# Substitutions in a nanobody against a Planctomycetales Hpt domain-containing protein

The target was the Hpt domain-containing protein of a Planctomycetales bacterium.

Target sequence: MSPPATPIDLDNALNRLGSRVKLLRDMMDMFLEDNQPMLAEIEQAYRNRDAEAMSRTAHSLKSLVGVFDATECMAAALAVEQYGNECDFEAAENGIKVLKAKIALLVEVIETEREKFAVD

Starting nanobody, numbered sequentially along the chain: QVQLVESGGGLVQAGGSLRLSCAASGFTVSTDIMYWYRQAPGKEREWVAAILGFSGRTEYADSVKGRFTISRDNAKNTVYLQMNSLKPEDTAVYYCYVLINGDYWGQGTQVTVSA

Predicted complex (target, then binder):
Amino acid sequence: MSPPATPIDLDNALNRLGSRVKLLRDMMDMFLEDNQPMLAEIEQAYRNRDAEAMSRTAHSLKSLVGVFDATECMAAALAVEQYGNECDFEAAENGIKVLKAKIALLVEVIETEREKFAVD
Amino acid sequence: QVQLVESGGGLVQAGGSLRLSCAASGFTVSTDIMYWYRQAPGKEREWVAAILGFSGRTEYADSVKGRFTISRDNAKNTVYLQMNSLKPEDTAVYYCYVLINGDYWGQGTQVTVSA
Repeated sequence: MSPPATPIDLDNALNRLGSRVKLLRDMMDMFLEDNQPMLAEIEQAYRNRDAEAMSRTAHSLKSLVGVFDATECMAAALAVEQYGNECDFEAAENGIKVLKAKIALLVEVIETEREKFAVD
Repeated sequence: QVQLVESGGGLVQAGGSLRLSCAASGFTVSTDIMYWYRQAPGKEREWVAAILGFSGRTEYADSVKGRFTISRDNAKNTVYLQMNSLKPEDTAVYYCYVLINGDYWGQGTQVTVSA
């Protein structure tokens, strides 16, 4: 049997956020709305060879997915951030492809998990 | 290396205003989610507001919506909490917080709202 599409830890996320279910749900909504604009910014920075913008936006995305302890997304975002810090655009090309794939999996997981936190 | 320093707290009468500052070092406020929390005597620490680094989007606890505004000044690497229409129930130590590779809290600044 396969593991879930991508690992997250919402129990730990809730504990870190003081068990505030509404706050966690608000963070999920932020991620679902913001992940595509952030990826587009990273891609644009890559096309422009703008290492600082690429690193900055990758770092921001890492922070956002870190709310859910999304370790695979965090690792992928960290890699893109590091390639930007090193101005390694050859490595960044594949790094961005990997990041986009991991984010797509996280979107599916978060959409599913969000239903568990519906507010009456 | 990561440090958060709050300032701007004090004593104010109900209905008054205060502006809190959170000076950050060791990271850039525009790239992370920055939070304000508060803790009243004898109560659990509660979330107040957040500003999302990438978009600048803000979120607020229901108890402060319409009265408090979180903002940032990227040039000063500082996050603010503008608190208007203060109530005695807002009396607390206010903390800024960021989650990077771990939890980082400021030391807090006291806000006291007298009736």

All structures and binding outcomes described here were computed, and none was checked by experiment.

## I33Q

Replacing Ile33 in the nanobody's CDR1 with glutamine was predicted to be neutral. Isoleucine had packed against the target's Leu64, whereas glutamine formed hydrogen bonds with the target's Ser63, including its backbone. The polar gain may have roughly offset the lost hydrophobic contact. The starting design remained the running best.

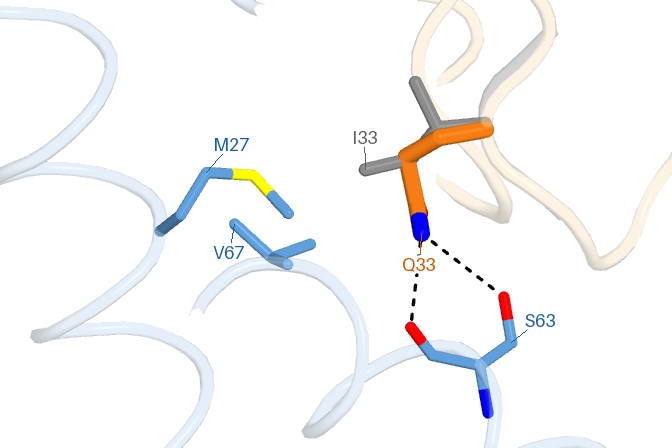
I33Q near the target's Met27, Ser63 and Val67, with the old binder laid onto the new pose, the old side chain gray, the new one orange and target residues blue. Only one of the repeated predictions is pictured each time, with dashes for its possible hydrogen bonds; a bond that most other predictions lack is treated as absent in the text.

## L52Q

Computed binding went up with L52Q in CDR2. Leucine had rested against both Met30 and Asp34 of the target. Glutamine kept only the methionine contact, and the binder's Glu59 began to pack against the target's Asp26. An amide may be a better neighbor for the charged Asp34 than a hydrocarbon, although no hydrogen bond between them appeared in this model. L52Q was carried forward.

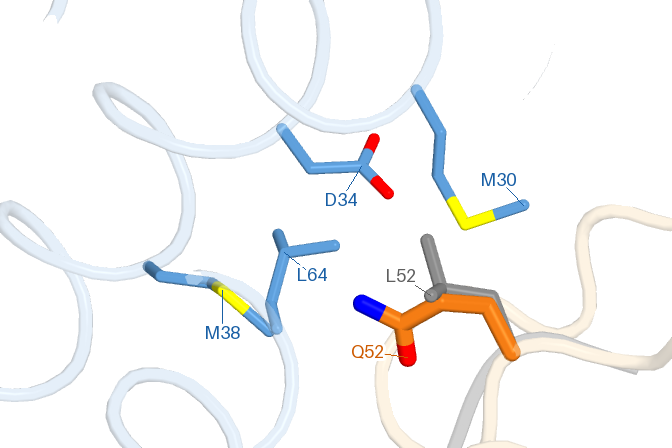
L52Q with the target's Met30, Asp34, Met38 and Leu64.

## I33Q with Gln52 present

Introduced into the new running best, I33Q ranked lower. Ile33 had packed on the target's Leu64, but the glutamine variant could not be placed on the target with confidence, so its contacts offered no explanation. The same substitution had thus fared differently in two backgrounds, and isoleucine stayed.

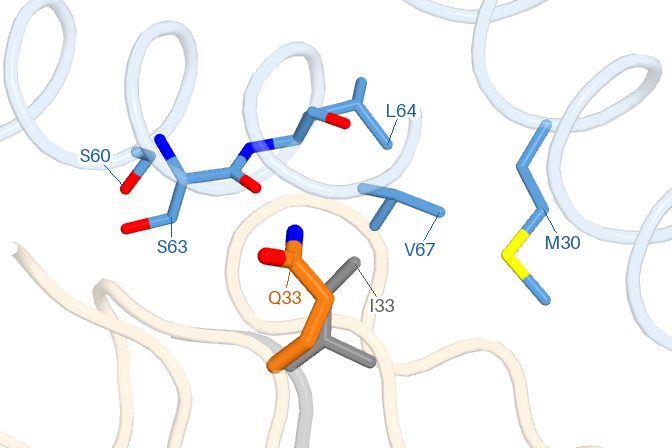
I33Q with the target's Met30, Ser60, Ser63, Leu64 and Val67.

## E59Q

The CDR2 substitution E59Q was expected to reduce affinity. Glu59 had pressed against the target's Asp26, bringing two negative charges together. Glutamine removed that pairing and lay against the target's Met30 instead, but the binder shifted its pose. Its Ser55 lost a hydrogen bond to the target's Asp34, and its Lys65 moved away from the similarly charged target residue Lys22. Relieving repulsion apparently did not make up for the rearrangement, and the variant was dropped.

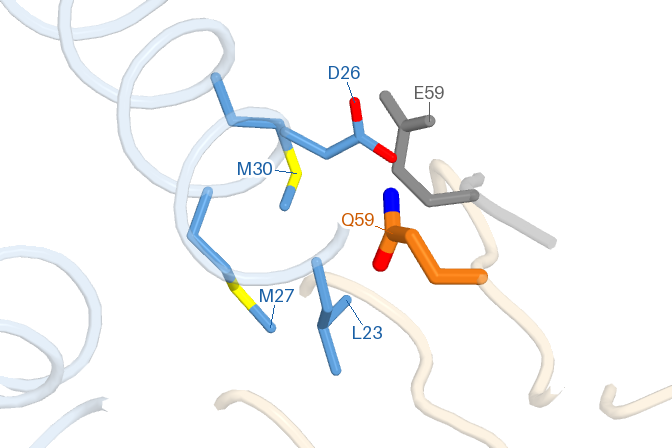
E59Q beside the target's Leu23, Asp26, Met27 and Met30.

## I33M

With methionine at binder position 33, computed binding went down. The longer, more flexible residue exchanged contact with the target's Leu64 for packing on Met27 and Met30, and its backbone formed a hydrogen bond with the target's Ser63. The binder's Asp103 also reached the target's Arg16. These additions brought no benefit, perhaps because a compact, branched side chain fitted better against Leu64. Ile33 was retained.

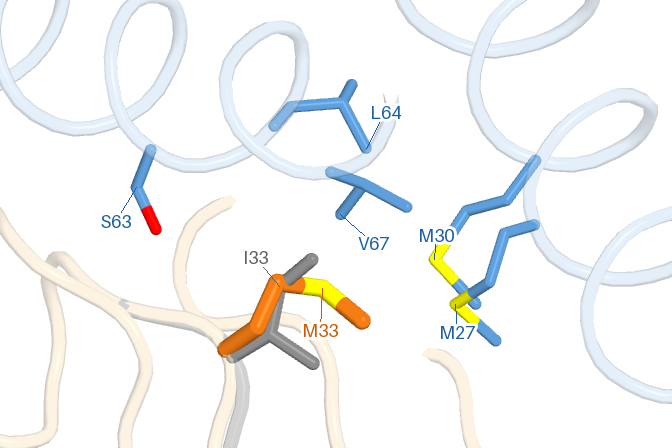
I33M among the target's Met27, Met30, Ser63, Leu64 and Val67.

## L99Y

L99Y, in CDR3, was predicted to be beneficial. Both leucine and tyrosine packed against the target's Arg16, so the gain involved no new partner. An aromatic ring can offer arginine a broad surface and a cation–π interaction, but the contacts did not establish that explanation. The running best now carried L52Q/L99Y.

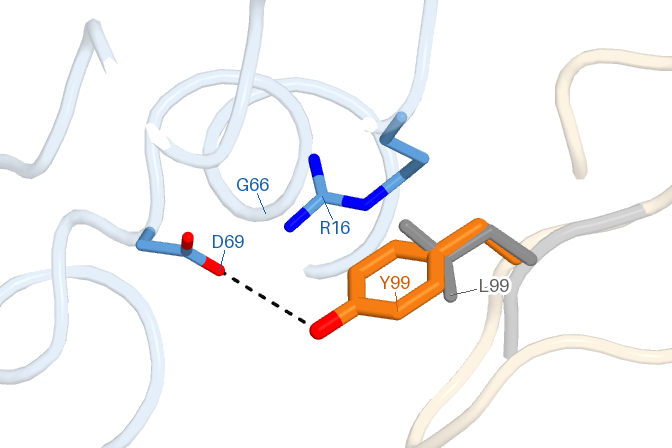
L99Y with the target's Arg16, Gly66 and Asp69.

## F54W

Enlarging Phe54 in CDR2 to tryptophan produced a variant that ranked lower. Phenylalanine had packed against the target's Pro37, Met38, Glu41 and Thr57. Tryptophan kept only Met38 among these and lay against the target's Ser60 and Leu64, while the neighboring binder residue Ser55 lost its hydrogen bond to the target's Asp34. The larger ring probably could not occupy the same site without disturbing the loop. Phenylalanine was kept.

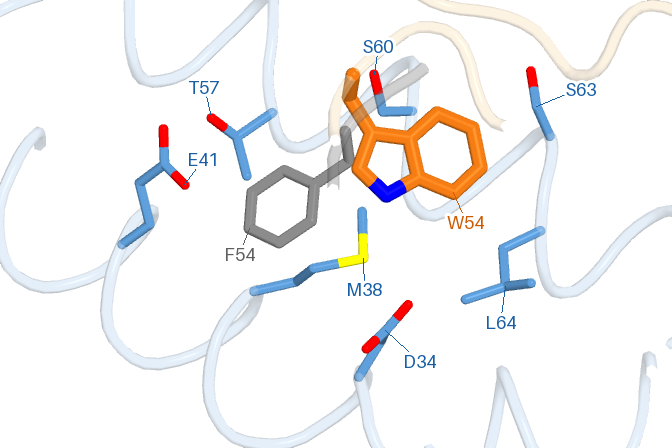
F54W with nearby target residues, including Asp34, Met38, Glu41, Thr57, Ser60 and Leu64.

## E59T

Computed binding went up sharply with E59T. Where the binder's glutamate had set a negative charge against the target's Asp26, threonine formed hydrogen bonds with both Asp26 and Lys22 and packed on Asp26 and Met30. Elsewhere, the binder's Tyr35, Trp47 and Arg57 gained packing against the target's Leu23, Arg20 and Asp34, respectively.

Since glutamine had also removed the charge and had ranked lower, neutrality alone could not account for the gain. Threonine is short, and its hydroxyl can both donate and accept hydrogen bonds, which plausibly let it engage the acid and the base while the surrounding surfaces settled together. L52Q/E59T/L99Y became the running best.

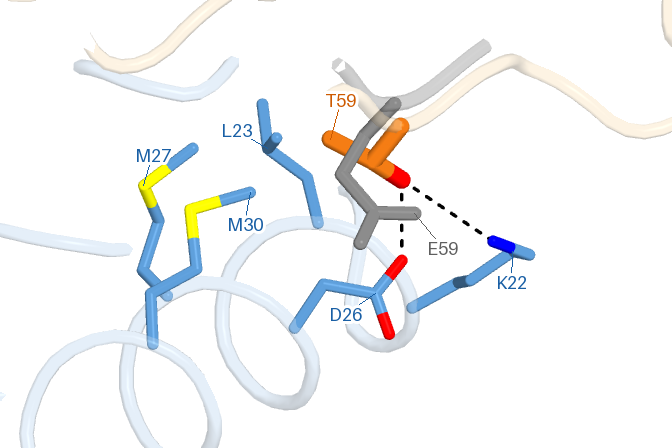
E59T with the target's Lys22, Leu23, Asp26, Met27 and Met30.

## N101D

The CDR3 substitution N101D left computed binding essentially unchanged. Neither asparagine nor aspartate made a persistent contact with the target, so the added negative charge had no evident partner to attract or repel. The substitution was not adopted.

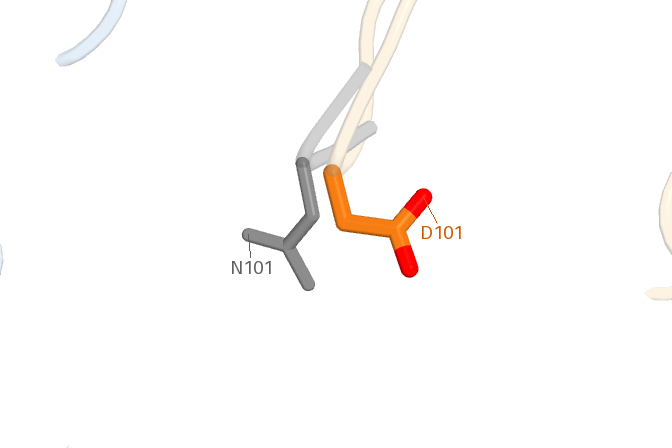
N101D, with no target residue close enough to be drawn.

## S30D

Aspartate in place of Ser30 in CDR1 was predicted to be neutral. The old and new residues each only grazed the target's Ser60. So marginal a contact probably gave the change in charge little influence, and the running best kept its serine.

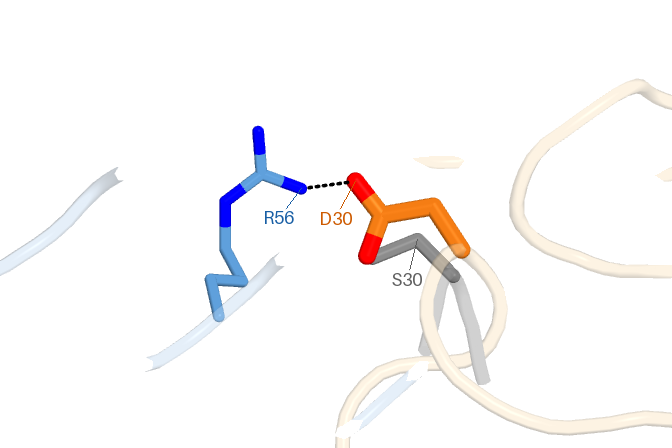
S30D with the target's Arg56.

## D32Y

D32Y, in CDR1, was expected to reduce affinity. Aspartate had formed hydrogen bonds with the target's His59 and Ser63. Tyrosine packed against both but bonded only to His59. Although the binder's Gln52 gained a hydrogen bond to the target's Asp34, other contacts disappeared: the bond from the binder's Thr31 backbone to the target's Ser60, the packing of its Trp47 on the target's Arg20, and the bond from its Thr59 to the target's Lys22. Accommodating the bulky ring may have unsettled distant parts of the interface. Asp32 stayed.

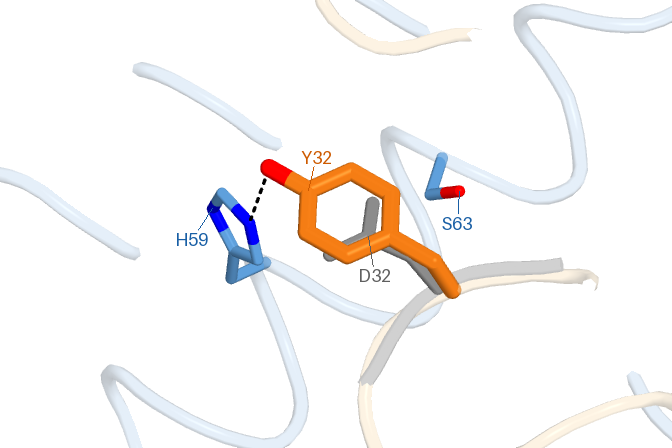
D32Y beside the target's His59 and Ser63.

## R57K

The variant carrying R57K in CDR2 ranked level with the running best. Lysine preserved arginine's salt bridges to the target's Glu33 and Asp34 and its packing on Met30 and Asp34, giving up only the packing on Glu33. A positive charge on a long side chain seemed to matter more than the shape of the charged group. Arginine was left in place.

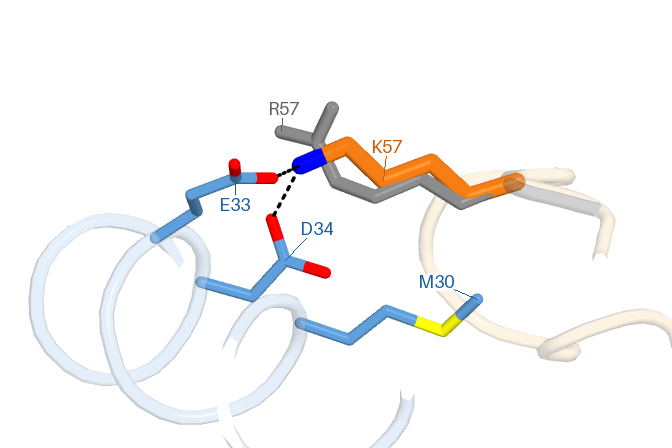
R57K with the target's Met30, Glu33 and Asp34.

## D32E

Lengthening the binder's Asp32 to glutamate was not expected to alter affinity appreciably. The carboxylate still formed hydrogen bonds with the target's His59 and Ser63, while the backbone of the binder's Thr31 switched its bond from the target's Ser60 to Ser63. The site appeared to tolerate an extra methylene when both polar partners remained engaged. The running best was unchanged.

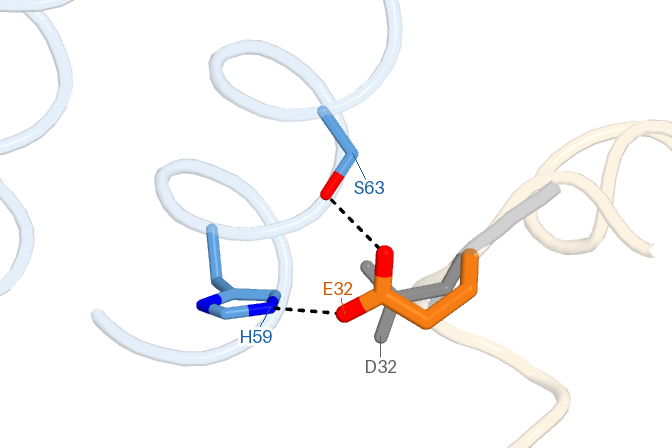
D32E beside the target's His59 and Ser63.

## Y99L

Restoring leucine at binder position 99 was predicted to be neutral. Like tyrosine, it packed against the target's Arg16. The binder's Gln52 gained a hydrogen bond to the target's Asp34, and its Lys65 no longer lay close to the target's Lys22. Tyrosine's earlier advantage was therefore not reproduced with Thr59 present, which suggested that it depended on the background and cast doubt on any special role for the ring. Tyr99 was nevertheless retained.

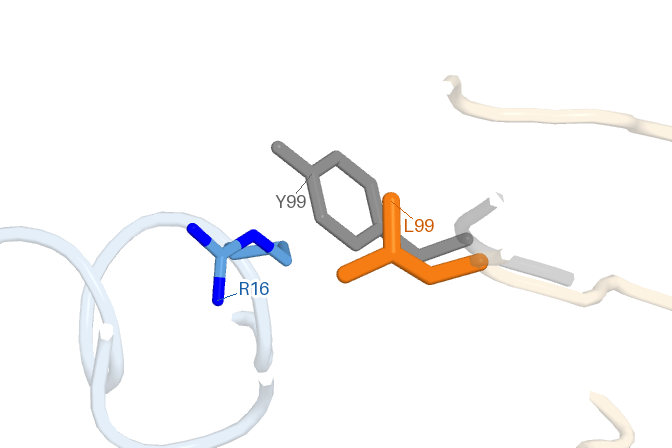
Y99L against the target's Arg16.

## D32F

Computed binding went down when phenylalanine replaced the binder's Asp32. The ring packed on the target's His59 and Ser63 but could not replace the hydrogen bonds to either. The binder's Thr31, Ile33 and Trp47 also lost their packing on the target's Arg56, Leu64 and Arg20, respectively, although its Gln52 bonded to the target's Asp34. Taken with the tyrosine and glutamate variants, this suggested that the site preferred a carboxylate to aromatic bulk. The substitution was discarded.

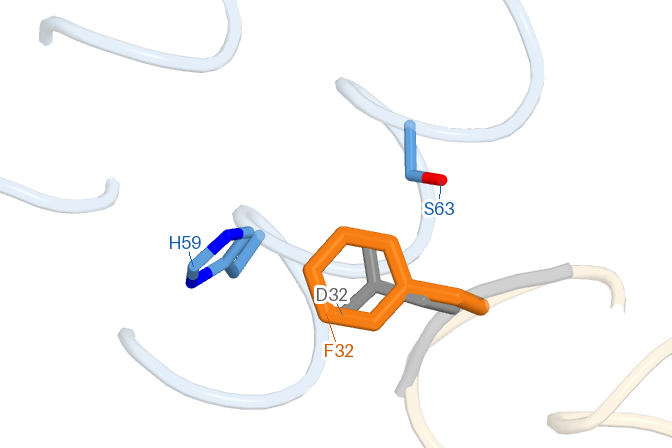
D32F beside the target's His59 and Ser63.

## T59D

T59D in CDR2 was predicted to be strongly deleterious. Aspartate lost threonine's hydrogen bonds to the target's Lys22 and Asp26 and its packing on Met30, and it placed a negative charge against Asp26 again. The binder's Ile33, Tyr35 and Trp47 lost contact with the target's Met27, Leu23 and Arg20, respectively, and a bond from its Gln52 to the target's Asp34 did not compensate. Because aspartate is similar in size to threonine, shortness alone was evidently insufficient, and repulsion together with lost hydrogen bonding was the likely cause. Thr59 was kept.

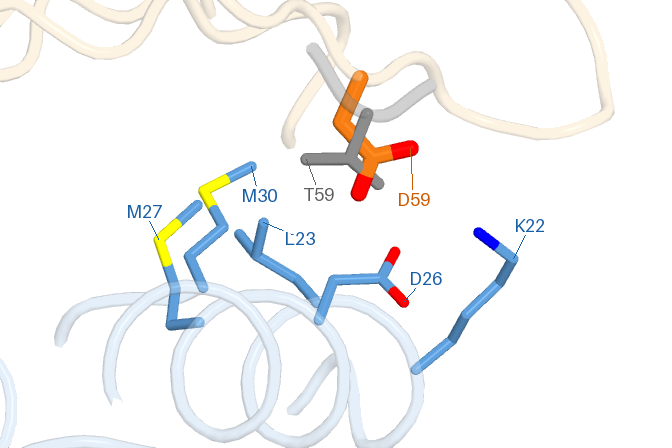
T59D with the target's Lys22, Leu23, Asp26, Met27 and Met30.

## The final design

The best design overall was L52Q/E59T/L99Y, which ranked far higher than the starting nanobody and had a confidently predicted interface.

Final sequence: QVQLVESGGGLVQAGGSLRLSCAASGFTVSTDIMYWYRQAPGKEREWVAAIQGFSGRTTYADSVKGRFTISRDNAKNTVYLQMNSLKPEDTAVYYCYVYINGDYWGQGTQVTVSA

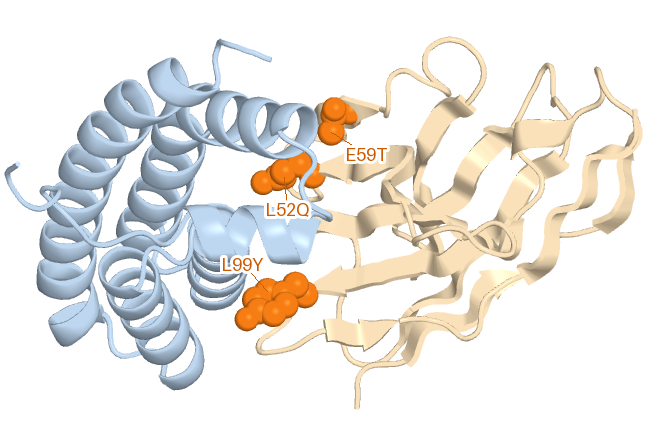
The whole final complex, with the target pale blue, the binder pale orange and the side chains that differ from the start shown as orange spheres.

## What the predictions favored for this target

The largest effects arose at binder position 59, facing the target's Lys22 and Asp26. The predictions favored threonine there, a short, uncharged residue able to hydrogen-bond to both. The rest of CDR2 covered a mixed acidic and hydrophobic surface on the target. Glutamine at 52 was preferred to leucine beside Met30, arginine or lysine at 57 paired with Glu33 and Asp34, Ser55 bonded to Asp34, and phenylalanine at 54 packed on Met38.

In CDR1, the predictions favored aspartate or glutamate at 32 for the target's His59 and Ser63, and isoleucine at 33 for its Met27 and Leu64. In CDR3, either tyrosine or leucine at 99 served against the target's Arg16 in the final background. The binder's Thr31 and Tyr35 and its framework residues Tyr37, Glu46, Trp47, Tyr60 and Asp62 also contacted the target, but were never varied. Adding a negative charge at binder position 30 or 101 made little difference.

The predictions argued against an acid at binder position 59, and against simply exchanging that acid for glutamine. They also disfavored aromatic rings at 32, tryptophan at 54, and methionine or, with Gln52 present, glutamine at 33. Overall, they favored side chains that matched their polar partners on the target without displacing neighboring contacts.